# Reading a minibinder interface on a Campylobacter tRNA methyltransferase

A phenylalanine, the first of an adjacent pair on a helix near the target's C-terminus, marks this binding site. The target is tRNA (guanine-N(1)-)-methyltransferase from Campylobacter jejuni subsp. jejuni serotype O:6, and the binder is a helical protein of 78 residues.

Target sequence: MKFSFVSLFPNLMEFYFQDSILARAKEKKLFKLNFYNPRDFSKNSYHKVDDYKIGGGAGLLMQAEPMYEVLRSIQEKKENPYFIFLNPSGKTFNQKDAKRLSKKEHIVFVCGRYEGIDERVLEIFANEVFSIGDFILTGGELPALVMCDAILRNVNGVLGNMESLEEESFENNLLEAPAFSKPFIFEKKNKKFYTPSEFLKGNHARIASLKTTLASCKTKFFRPDLFLEHERKK

Starting binder: GDDDDDEFENSEPYQFVKVMLRPMVKAYRLQHGDDEDEVAKRVLMFMKEMLPSSKKYQAMDPNDPDDVAKIAKFIDNL

This is the structural model for those sequences.
Amino acid sequence: MKFSFVSLFPNLMEFYFQDSILARAKEKKLFKLNFYNPRDFSKNSYHKVDDYKIGGGAGLLMQAEPMYEVLRSIQEKKENPYFIFLNPSGKTFNQKDAKRLSKKEHIVFVCGRYEGIDERVLEIFANEVFSIGDFILTGGELPALVMCDAILRNVNGVLGNMESLEEESFENNLLEAPAFSKPFIFEKKNKKFYTPSEFLKGNHARIASLKTTLASCKTKFFRPDLFLEHERKK
Amino acid sequence: GDDDDDEFENSEPYQFVKVMLRPMVKAYRLQHGDDEDEVAKRVLMFMKEMLPSSKKYQAMDPNDPDDVAKIAKFIDNL
């Protein structure tokens, strides 16, 4: 699987893949990374990529021409690119999207800066448009990394245990069961905080059944909307 | 009766439910505020699911204000 990032600041994203699980997955060649800088596709001798908005208003916009040229160059490689843009009008990215997109051959994240990207670039190239929430960031690099991380968790071999994916929050429209580690009693400021004694018993079948019940009950308690979706799929 | 209720409330399943509810109620109130009736309804439904053998809680109705008030009192003693 390949991920390409179109960004004015590729170094911000390259760093993310240098450690932990994703670095090991990259060393195992489970995915490949490409970084493209629109500044390298500017026809201007100073490599300008921004301009004032037509019709006025504050701020600058990423120019259409350098963005068109970089995205066209990716299309010409015949690697079946799937262009993802981030925009407040996009649907909110979720776990189902991450799972579906993990089956694509090549995902291209188009990272905006300034006040965004000329709308005609989205019109020409976008396959999907996402939002990661109702807030505005300084650029599309962080959202692209969020989506890339979520997608990569669904690629075989990245996590090392596929059973962990089946029980994660949102996989079955259920929240995960609560989790505890040692110590069995956590004492702070003269207060004792206990773990459930049932988790200490060695019967794996009973513990698994209890976790299933807790996931259902916890979802009903916090997220009845997700529980209704879970019931419809039973 | 009353003696059966006291023995059940010392049982491992009942204590487990209390251990789980303390952080859950706190988290819910931090996210959604202190709607006492709504919290009590959600707690009752959790207790009915986790304590299927409890005649006391199985007979309670989340739409009955008197039963909701009983659960609100239970929450105060978590």
């Amino acid at each position: 699987m390949k991920f390409s990032f179109v960004s004015l600041f590729p170094n911000l994203m390259e760093f993310y893949f240098q450690d932990s699980i994703l670095a090991r997955a990259k060393e195992k060649k489970l995915f490949k990374l490409n970084f493209y800088n629109p500044r390298d596709f500017s026809k201007n001798s100073y490599h300008k990529v921004d301009d004032y908005k037509i019709g006025g208003g504050a701020g600058l916009l990423m120019q259409a021409e350098p963005m068109y040229e970089v995205l066209r160059s990716i299309q010409e490689k015949k690697e079946n690119p799937y262009f993802i843009f981030l925009n407040p009008s996009g649907k909110t990215f979720n776990q189902k999207d991450a799972k579906r997109l993990s089956k694509k051959e090549h995902i291209v994240f188009v990272c905006g800066r300034y006040e965004g990207i000329d709308e005609r670039v989205l019109e020409i190239f976008a396959n999907e448009v996402f939002s990661i929430g109702d807030f505005i960031l300084t650029g599309g690099e962080l959202p692209a990394l969020v989506m890339c991380d979520a997608i990569l968790r669904n690629v075989n071999g990245v996590l090392g245990n596929m059973e962990s994916l089946e029980e994660e929050s949102f996989e079955n429209n259920l929240l995960e069961a609560p989790a505890f580690s040692k110590p069995f009693i956590f004492e702070k400021k003269n207060k004792k905080f206990y773990t459930p004694s049932e988790f200490l018993k060695g019967n794996h079948a009973r513990i698994a059944s209890l976790k299933t019940t807790l996931a259902s009950c916890k979802t009903k308690f916090f997220r009845p909307d997700l529980f209704l979706e879970h019931e419809r799929k039973k | 009766g009353d003696d059966d209720d006291d023995e059940f409330e010392n049982s491992e399943p009942y204590q487990f439910v209390k251990v789980m509810l303390r952080p859950m109620v706190k988290a819910y109130r931090l996210q959604h505020g202190d709607d006492e009736d709504e919290v009590a309804k959600r707690v009752l439904m959790f207790m009915k699911e986790m304590l299927p053998s409890s005649k006391k809680y199985q007979a309670m109705d989340p739409n009955d204000p008197d039963d909701v008030a009983k659960i609100a009192k239970f929450i105060d003693n978590l």

All structures here are models, and every effect on binding is computed from them rather than measured. Each round edits the parent, the best design so far. Residues numbered up to 78 are the binder's, while higher numbers, including that phenylalanine, F221, are the target's.

## 1. E12Y/L21W

What follows when E12Y/L21W adds aromatic rings to binder helix 2?

Prediction: The calculation disfavors the pair, and the parent stays. E12 forms a salt bridge with target K201 despite lying near the like-charged E198, while L21 only grazes F221. The variant cannot be placed reliably, so neither edit can be singled out.

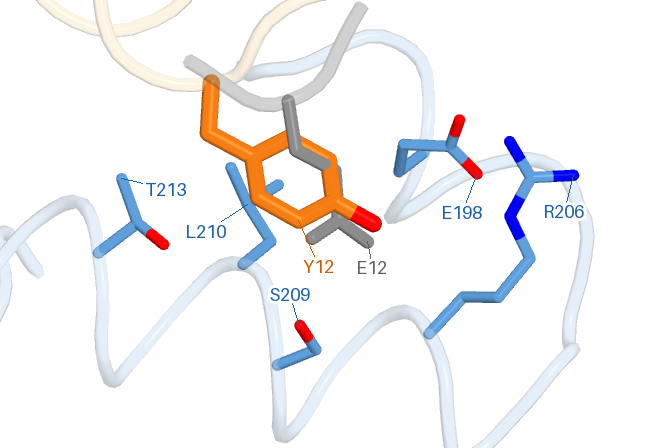
E12Y near target E198, R206 and L210, with the old binder laid onto the new pose (old side chain gray, new orange, target residues blue). Each close-up shows one of several predicted models, with close polar atoms joined by dashes; the text follows the consensus of the predictions, so the two can differ.

## 2. Y28F

Does removing a hydroxyl through Y28F matter?

Prediction: The calculation is about indifferent, so the edit is dropped. Y28 rests against target F221 and F222, whereas F28 retains only F221. The hydroxyl appears dispensable.

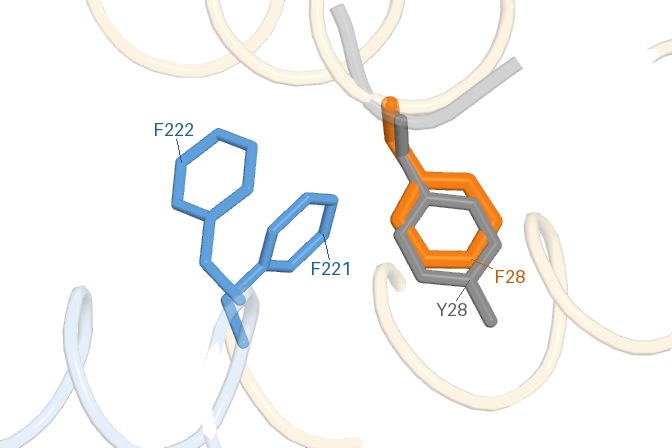
Y28F beside target F221 and F222.

## 3. P13R/D37E

How does P13R/D37E compare with the parent?

Prediction: It comes out about level and is not kept. Neither original residue has a steady target contact, nor does E37. R13 gains a salt bridge to target E198 while E12 loses its own to K201, so the changes may cancel.

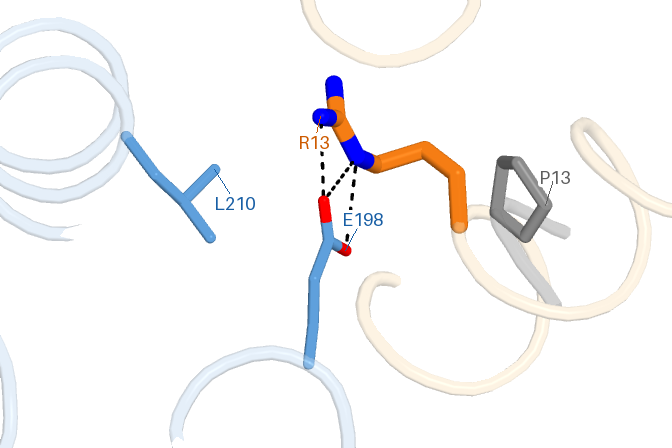
P13R with target E198 and L210.

## 4. V43I

What does the extra carbon of V43I do?

Prediction: Little changes, and the parent stands. V43, on helix 3, packs against target F221, but the larger I43 only brushes it. Close packing here seems optional.

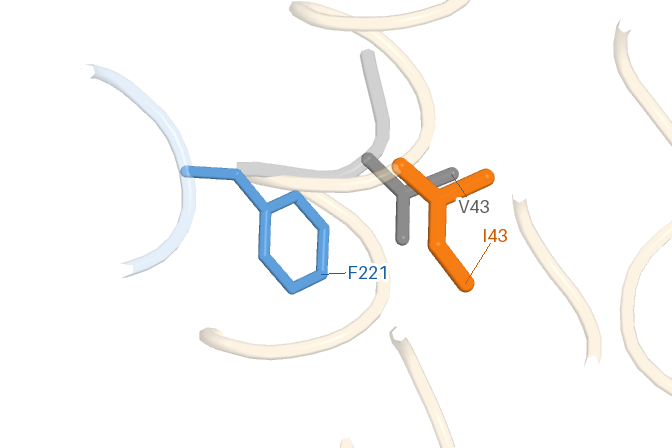
V43I next to target F221.

## 5. M24K/F46L

How does the binder fare with M24K/F46L?

Prediction: It is strongly disfavored and discarded. In the parent, M24 lies against target F221 and F222, and F46 against C217. No dependable pose emerges for the variant. Burying a lysine charge against aromatic rings is plausibly costly, though losing the F46 ring may also contribute.

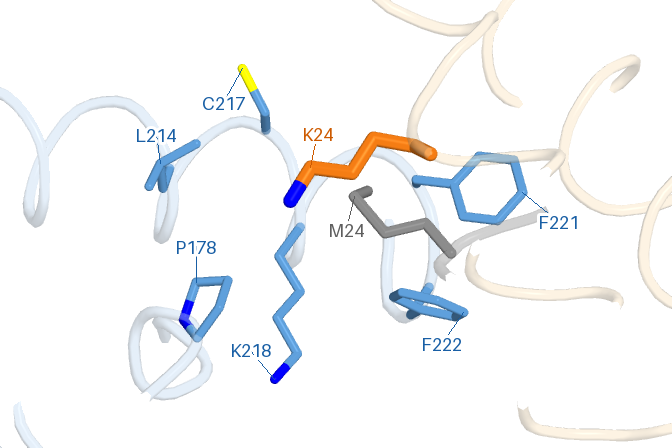
M24K among target L214, K218, F221 and F222.

## 6. F16E/M24L

What is the effect of F16E/M24L?

Prediction: The calculation disfavors it, leaving the parent in place. F16 covers target P196, E198, L210 and L214, a largely nonpolar patch where glutamate could also be repelled by E198. That reading is tentative, since the new pose is uncertain and M24L reshapes the side chain facing F221 and F222.

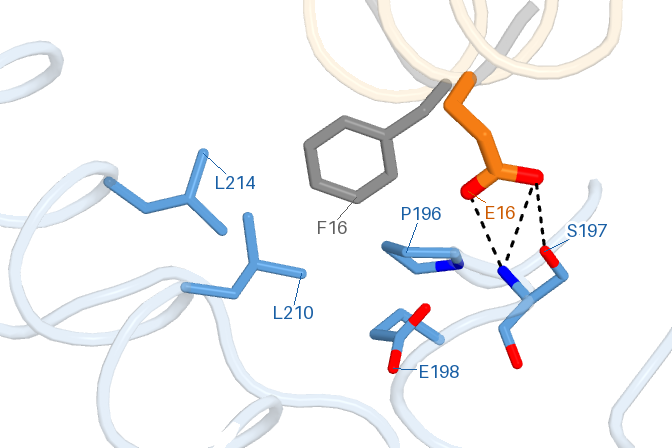
F16E with target P196, E198, L210 and L214.

## 7. F16S/V25L

Where does F16S/V25L land?

Prediction: The pair is slightly disfavored and is not carried forward. S16 trades the ring's packing for hydrogen bonds to target S197 and E198, which may partly compensate. Position 25 skims F221 as either valine or leucine.

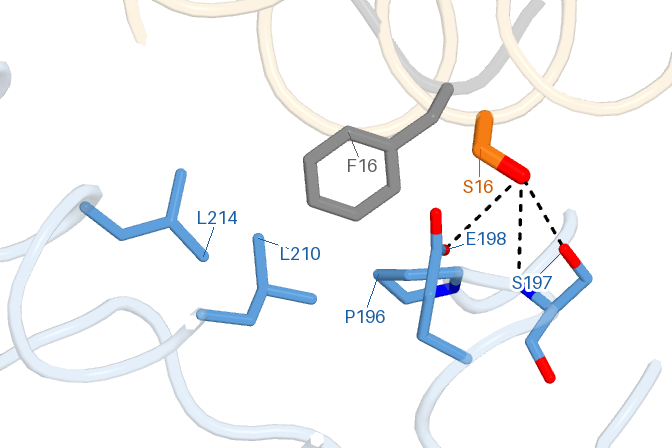
F16S near target P196, S197 and E198.

## 8. E12W/Y28I/V43D

What comes of combining E12W/Y28I/V43D?

Prediction: The calculation strongly disfavors this set, so the parent remains. The edits remove the acid paired with target K201 and the ring lying on F221 and F222, and put a charge at another position facing F221. Any of these could hurt, and there is no trustworthy pose to distinguish them.

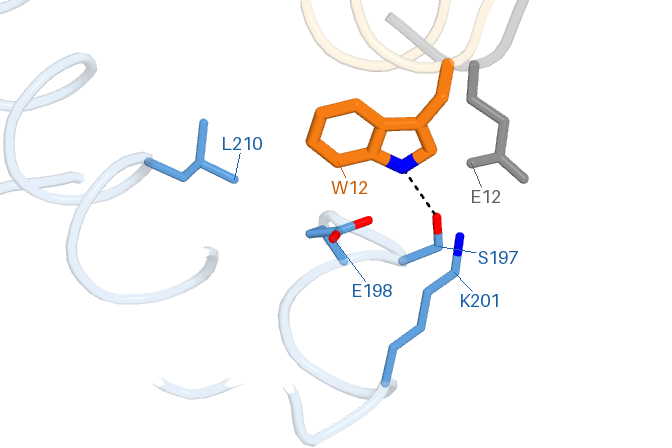
E12W with target S197, E198, K201 and L210.

## 9. E12P

How does E12P perform alone?

Prediction: It roughly ties with the parent and is set aside. P12 gives up the K201 salt bridge and scarcely reaches target E198. Losing an attraction and a repulsion together may leave the balance unchanged.

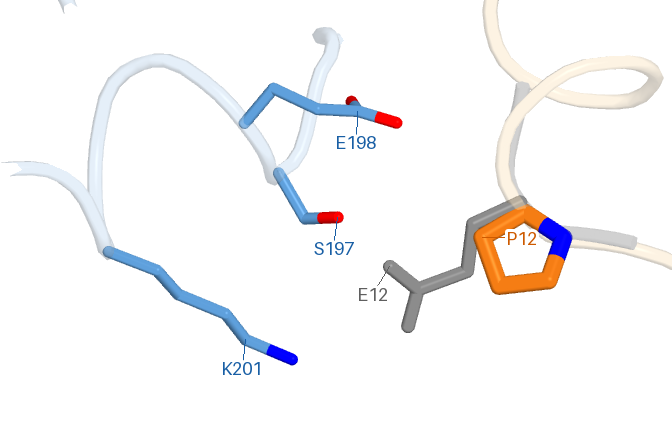
E12P near target S197, E198 and K201.

## 10. M20E/E49D/Y57F

Which way does M20E/E49D/Y57F move the design?

Prediction: Neither way appreciably, and the parent is retained. Like M20, E20 packs against target P178 and F180, and it also reaches L214. D49 keeps the K220 salt bridge but loses C217, while position 57 has no steady contact in either form. A flexible, charged side chain seems tolerable at position 20.

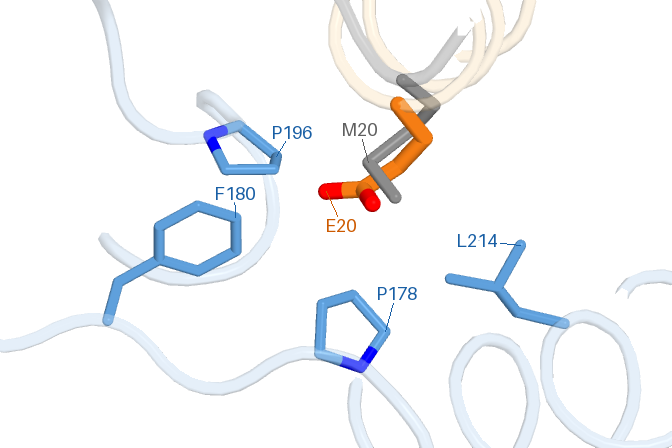
M20E among target P178, F180, P196 and L214.

## 11. V19Q/V43T

What happens when V19Q/V43T replaces two valines with polar residues?

Prediction: The calculation favors the pair, which becomes the parent. V19 simply leans on target Y194, whereas Q19 hydrogen-bonds to its backbone and packs against P196. T43 has only a glancing contact with F221, and M20 leaves P178 and F180. The new hydrogen bond is a plausible cause, but neither edit is tested alone.

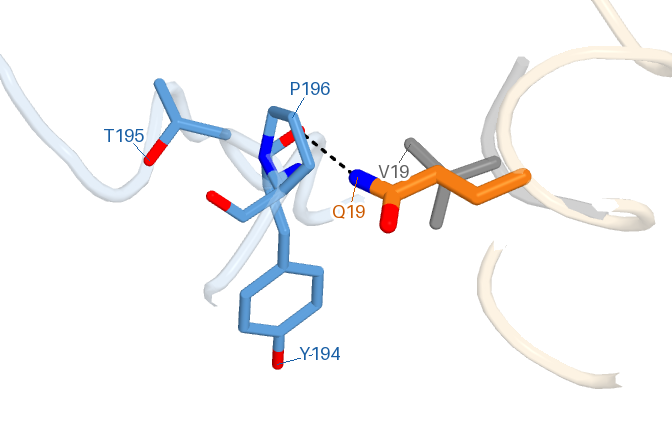
V19Q alongside target Y194, T195 and P196.

## 12. V25F/A27W/F46L

How is V25F/A27W/F46L received?

Prediction: It is heavily disfavored and goes no further. In the parent, V25 grazes target F221, A27 meets F222 and F46 meets C217. The variant has no reliable placement, so crowding by the new rings is only a guess. F46L also appears in round 5, making it suspect without isolating it.

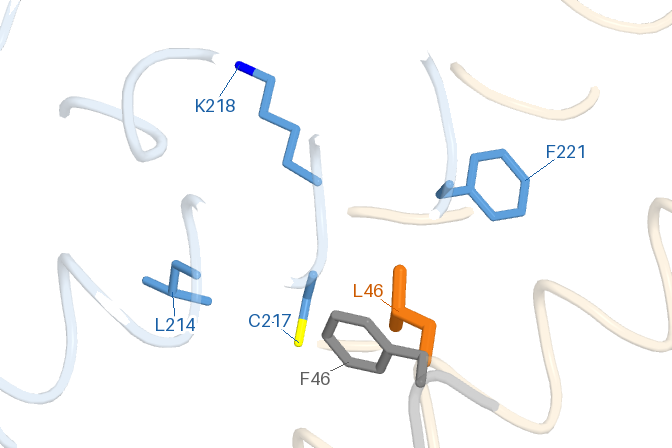
F46L with target L214, C217, K218 and F221.

## 13. M20L/E49Y/M50L

What does M20L/E49Y/M50L yield?

Prediction: The calculation disfavors it by a wide margin, and the parent holds. M20 contacts target P196 and L214, M50 contacts L214 and C217, and E49 pairs with K220. Branched leucines may fit less readily than methionines, and tyrosine cannot supply the salt bridge, but the new pose is too uncertain to confirm either idea.

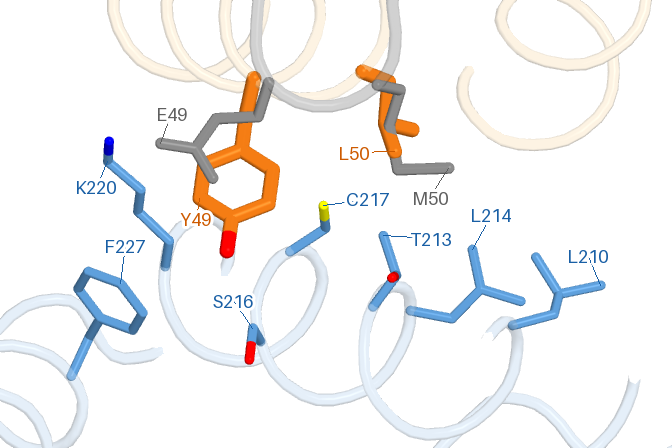
E49Y/M50L near target T213, L214, C217 and K220.

## 14. A27Q

Does lengthening a side chain with A27Q make a difference?

Prediction: This edit is favored and joins the parent. Both A27 and Q27 pack against target F222, and M24 now also reaches K218. As the only edit, A27Q earns the credit, perhaps because glutamine covers more of the ring. The K218 contact also arises in neutral rounds, so it is unlikely to be the whole explanation.

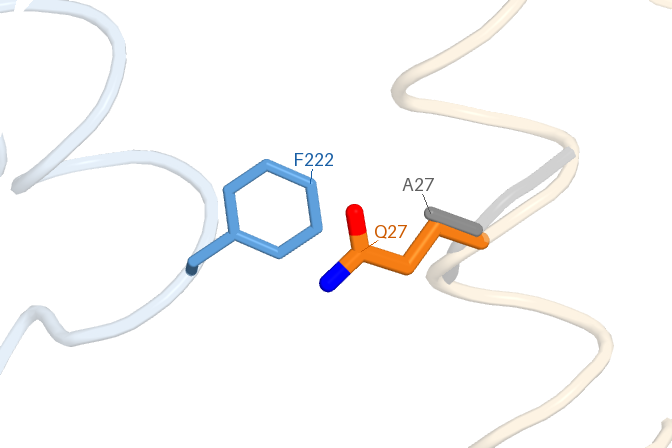
A27Q beside target F222.

## 15. E12P/E49D/V68Q

How does E12P/E49D/V68Q turn out?

Prediction: The calculation slightly favors it, and all three edits carry forward. P12 again sheds both the K201 attraction and the E198 repulsion. D49 keeps its C217 contact and K220 salt bridge, and M45 now lies against K220. Position 68 has no steady target contact before or after. The contacts do not reveal which edit supplies the small gain.

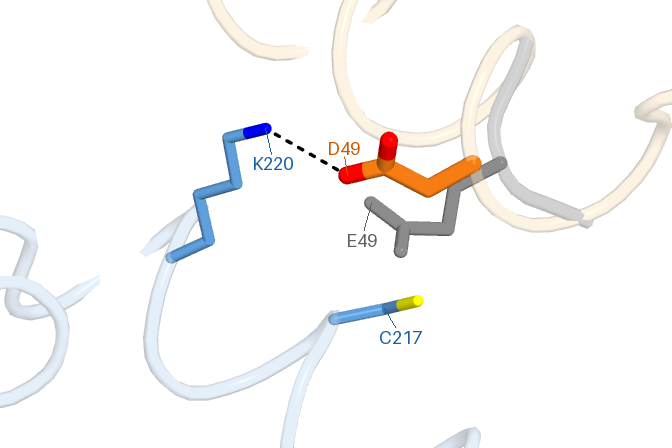
E49D with target C217 and K220.

## 16. M45D/A69K

What do the new charges of M45D/A69K bring?

Prediction: The result is essentially unchanged, and so is the parent. D45 hardly reaches target K220, where M45 packed, and forms no salt bridge. D49 loses C217, and position 69 still lacks a steady contact. The packing at position 45 appears to count for little.

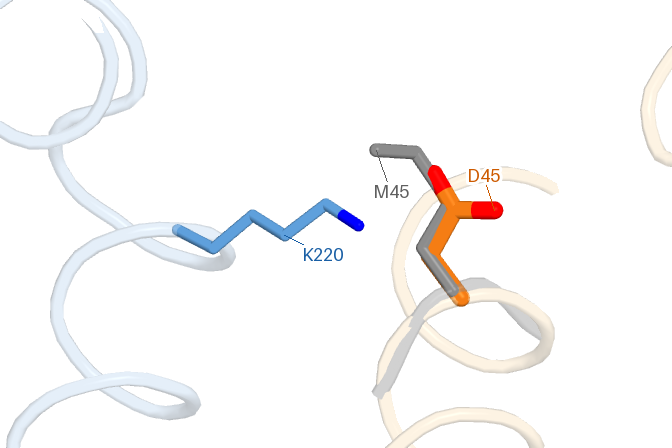
M45D next to target K220.

## 17. P12E/M20F

Where does P12E/M20F stand against the parent?

Prediction: It is disfavored by the calculation and dropped. E12 regains its charged neighbors and hydrogen-bonds to target S197. F20 adds P178 and F180 to the P196 and L214 contacts of M20, but F16 loses F199 and L214. The new ring may be displacing its neighbor, although P12E could share the blame.

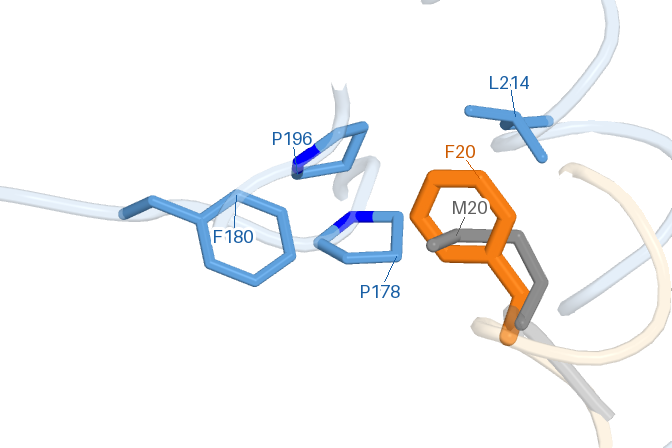
M20F among target P178, F180, P196 and L214.

## 18. M20F/M24I

What results from replacing two methionines in M20F/M24I?

Prediction: The calculation strongly disfavors the pair, and the parent is kept. F20 touches target P178 and L214, while I24 holds F221 and F222 but loses K218. F16 comes away from E198, F199 and L214. This echo of round 17 suggests that F20 interferes with F16, and the branched I24 may add to the cost.

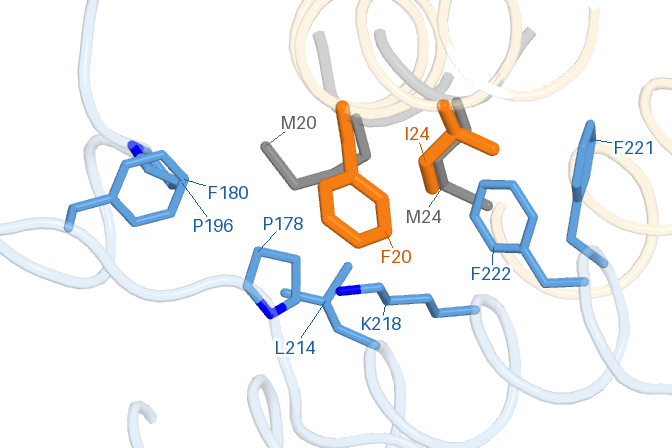
M20F/M24I with target P178, L214, K218, F221 and F222.

## 19. N10K/V39L/M45I

How does the design respond to N10K/V39L/M45I?

Prediction: The set is neither favored nor disfavored, so the parent stays. L39 newly reaches target F221, I45 rests on K220 as M45 did, and position 10 makes no steady contact. Any gain may be offset as F16 loses F199, M24 loses K218 and D49 loses C217.

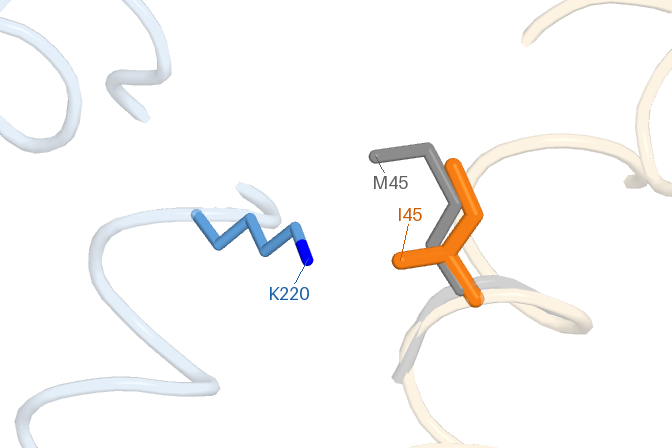
M45I beside target K220.

## The resulting design

The overall best is the round 15 design, carrying E12P/V19Q/A27Q/V43T/E49D/V68Q. The calculation greatly favors it over the start, and its interface is predicted with moderate confidence.

Final binder: GDDDDDEFENSPPYQFVKQMLRPMVKQYRLQHGDDEDEVAKRTLMFMKDMLPSSKKYQAMDPNDPDDQAKIAKFIDNL

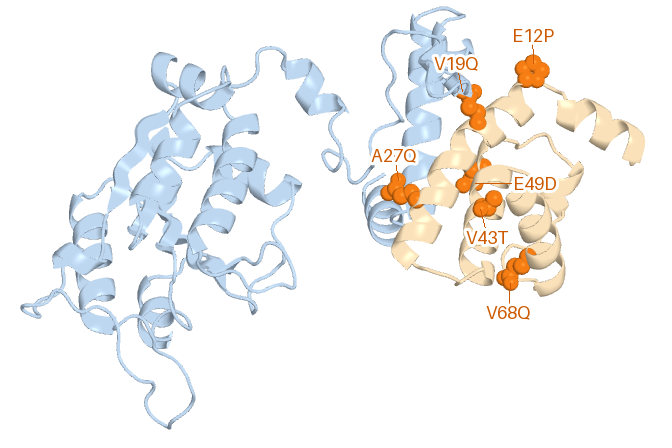
The whole final complex, with the target pale blue, the binder pale orange and side chains that differ from the start as orange spheres.

## What this target wants

The predictions favor a nonpolar core with polar edges. On binder helix 2, the aromatic F16 covers the target patch around P196, F199, L210 and L214. Flexible M20 fits beside it, and M24 spans K218, F221 and F222. Glutamine is favored at position 27, against F222, and probably at 19, where it reaches the Y194 backbone. Either tyrosine or phenylalanine serves at 28.

On helix 3, the favored design keeps F46 and M50 against target C217 and an acid at 49 paired with K220. R42 hydrogen-bonds to the F221 backbone, though no round tests it. Position 45 tolerates varied side chains, and 43 accepts valine, isoleucine or threonine.

The predictions argue against losing the ring at 16 or 46, replacing M24, and placing aromatic rings at 12, 20 or 27. These cautions all come from combined edits, so each is less certain than the preference for Q27.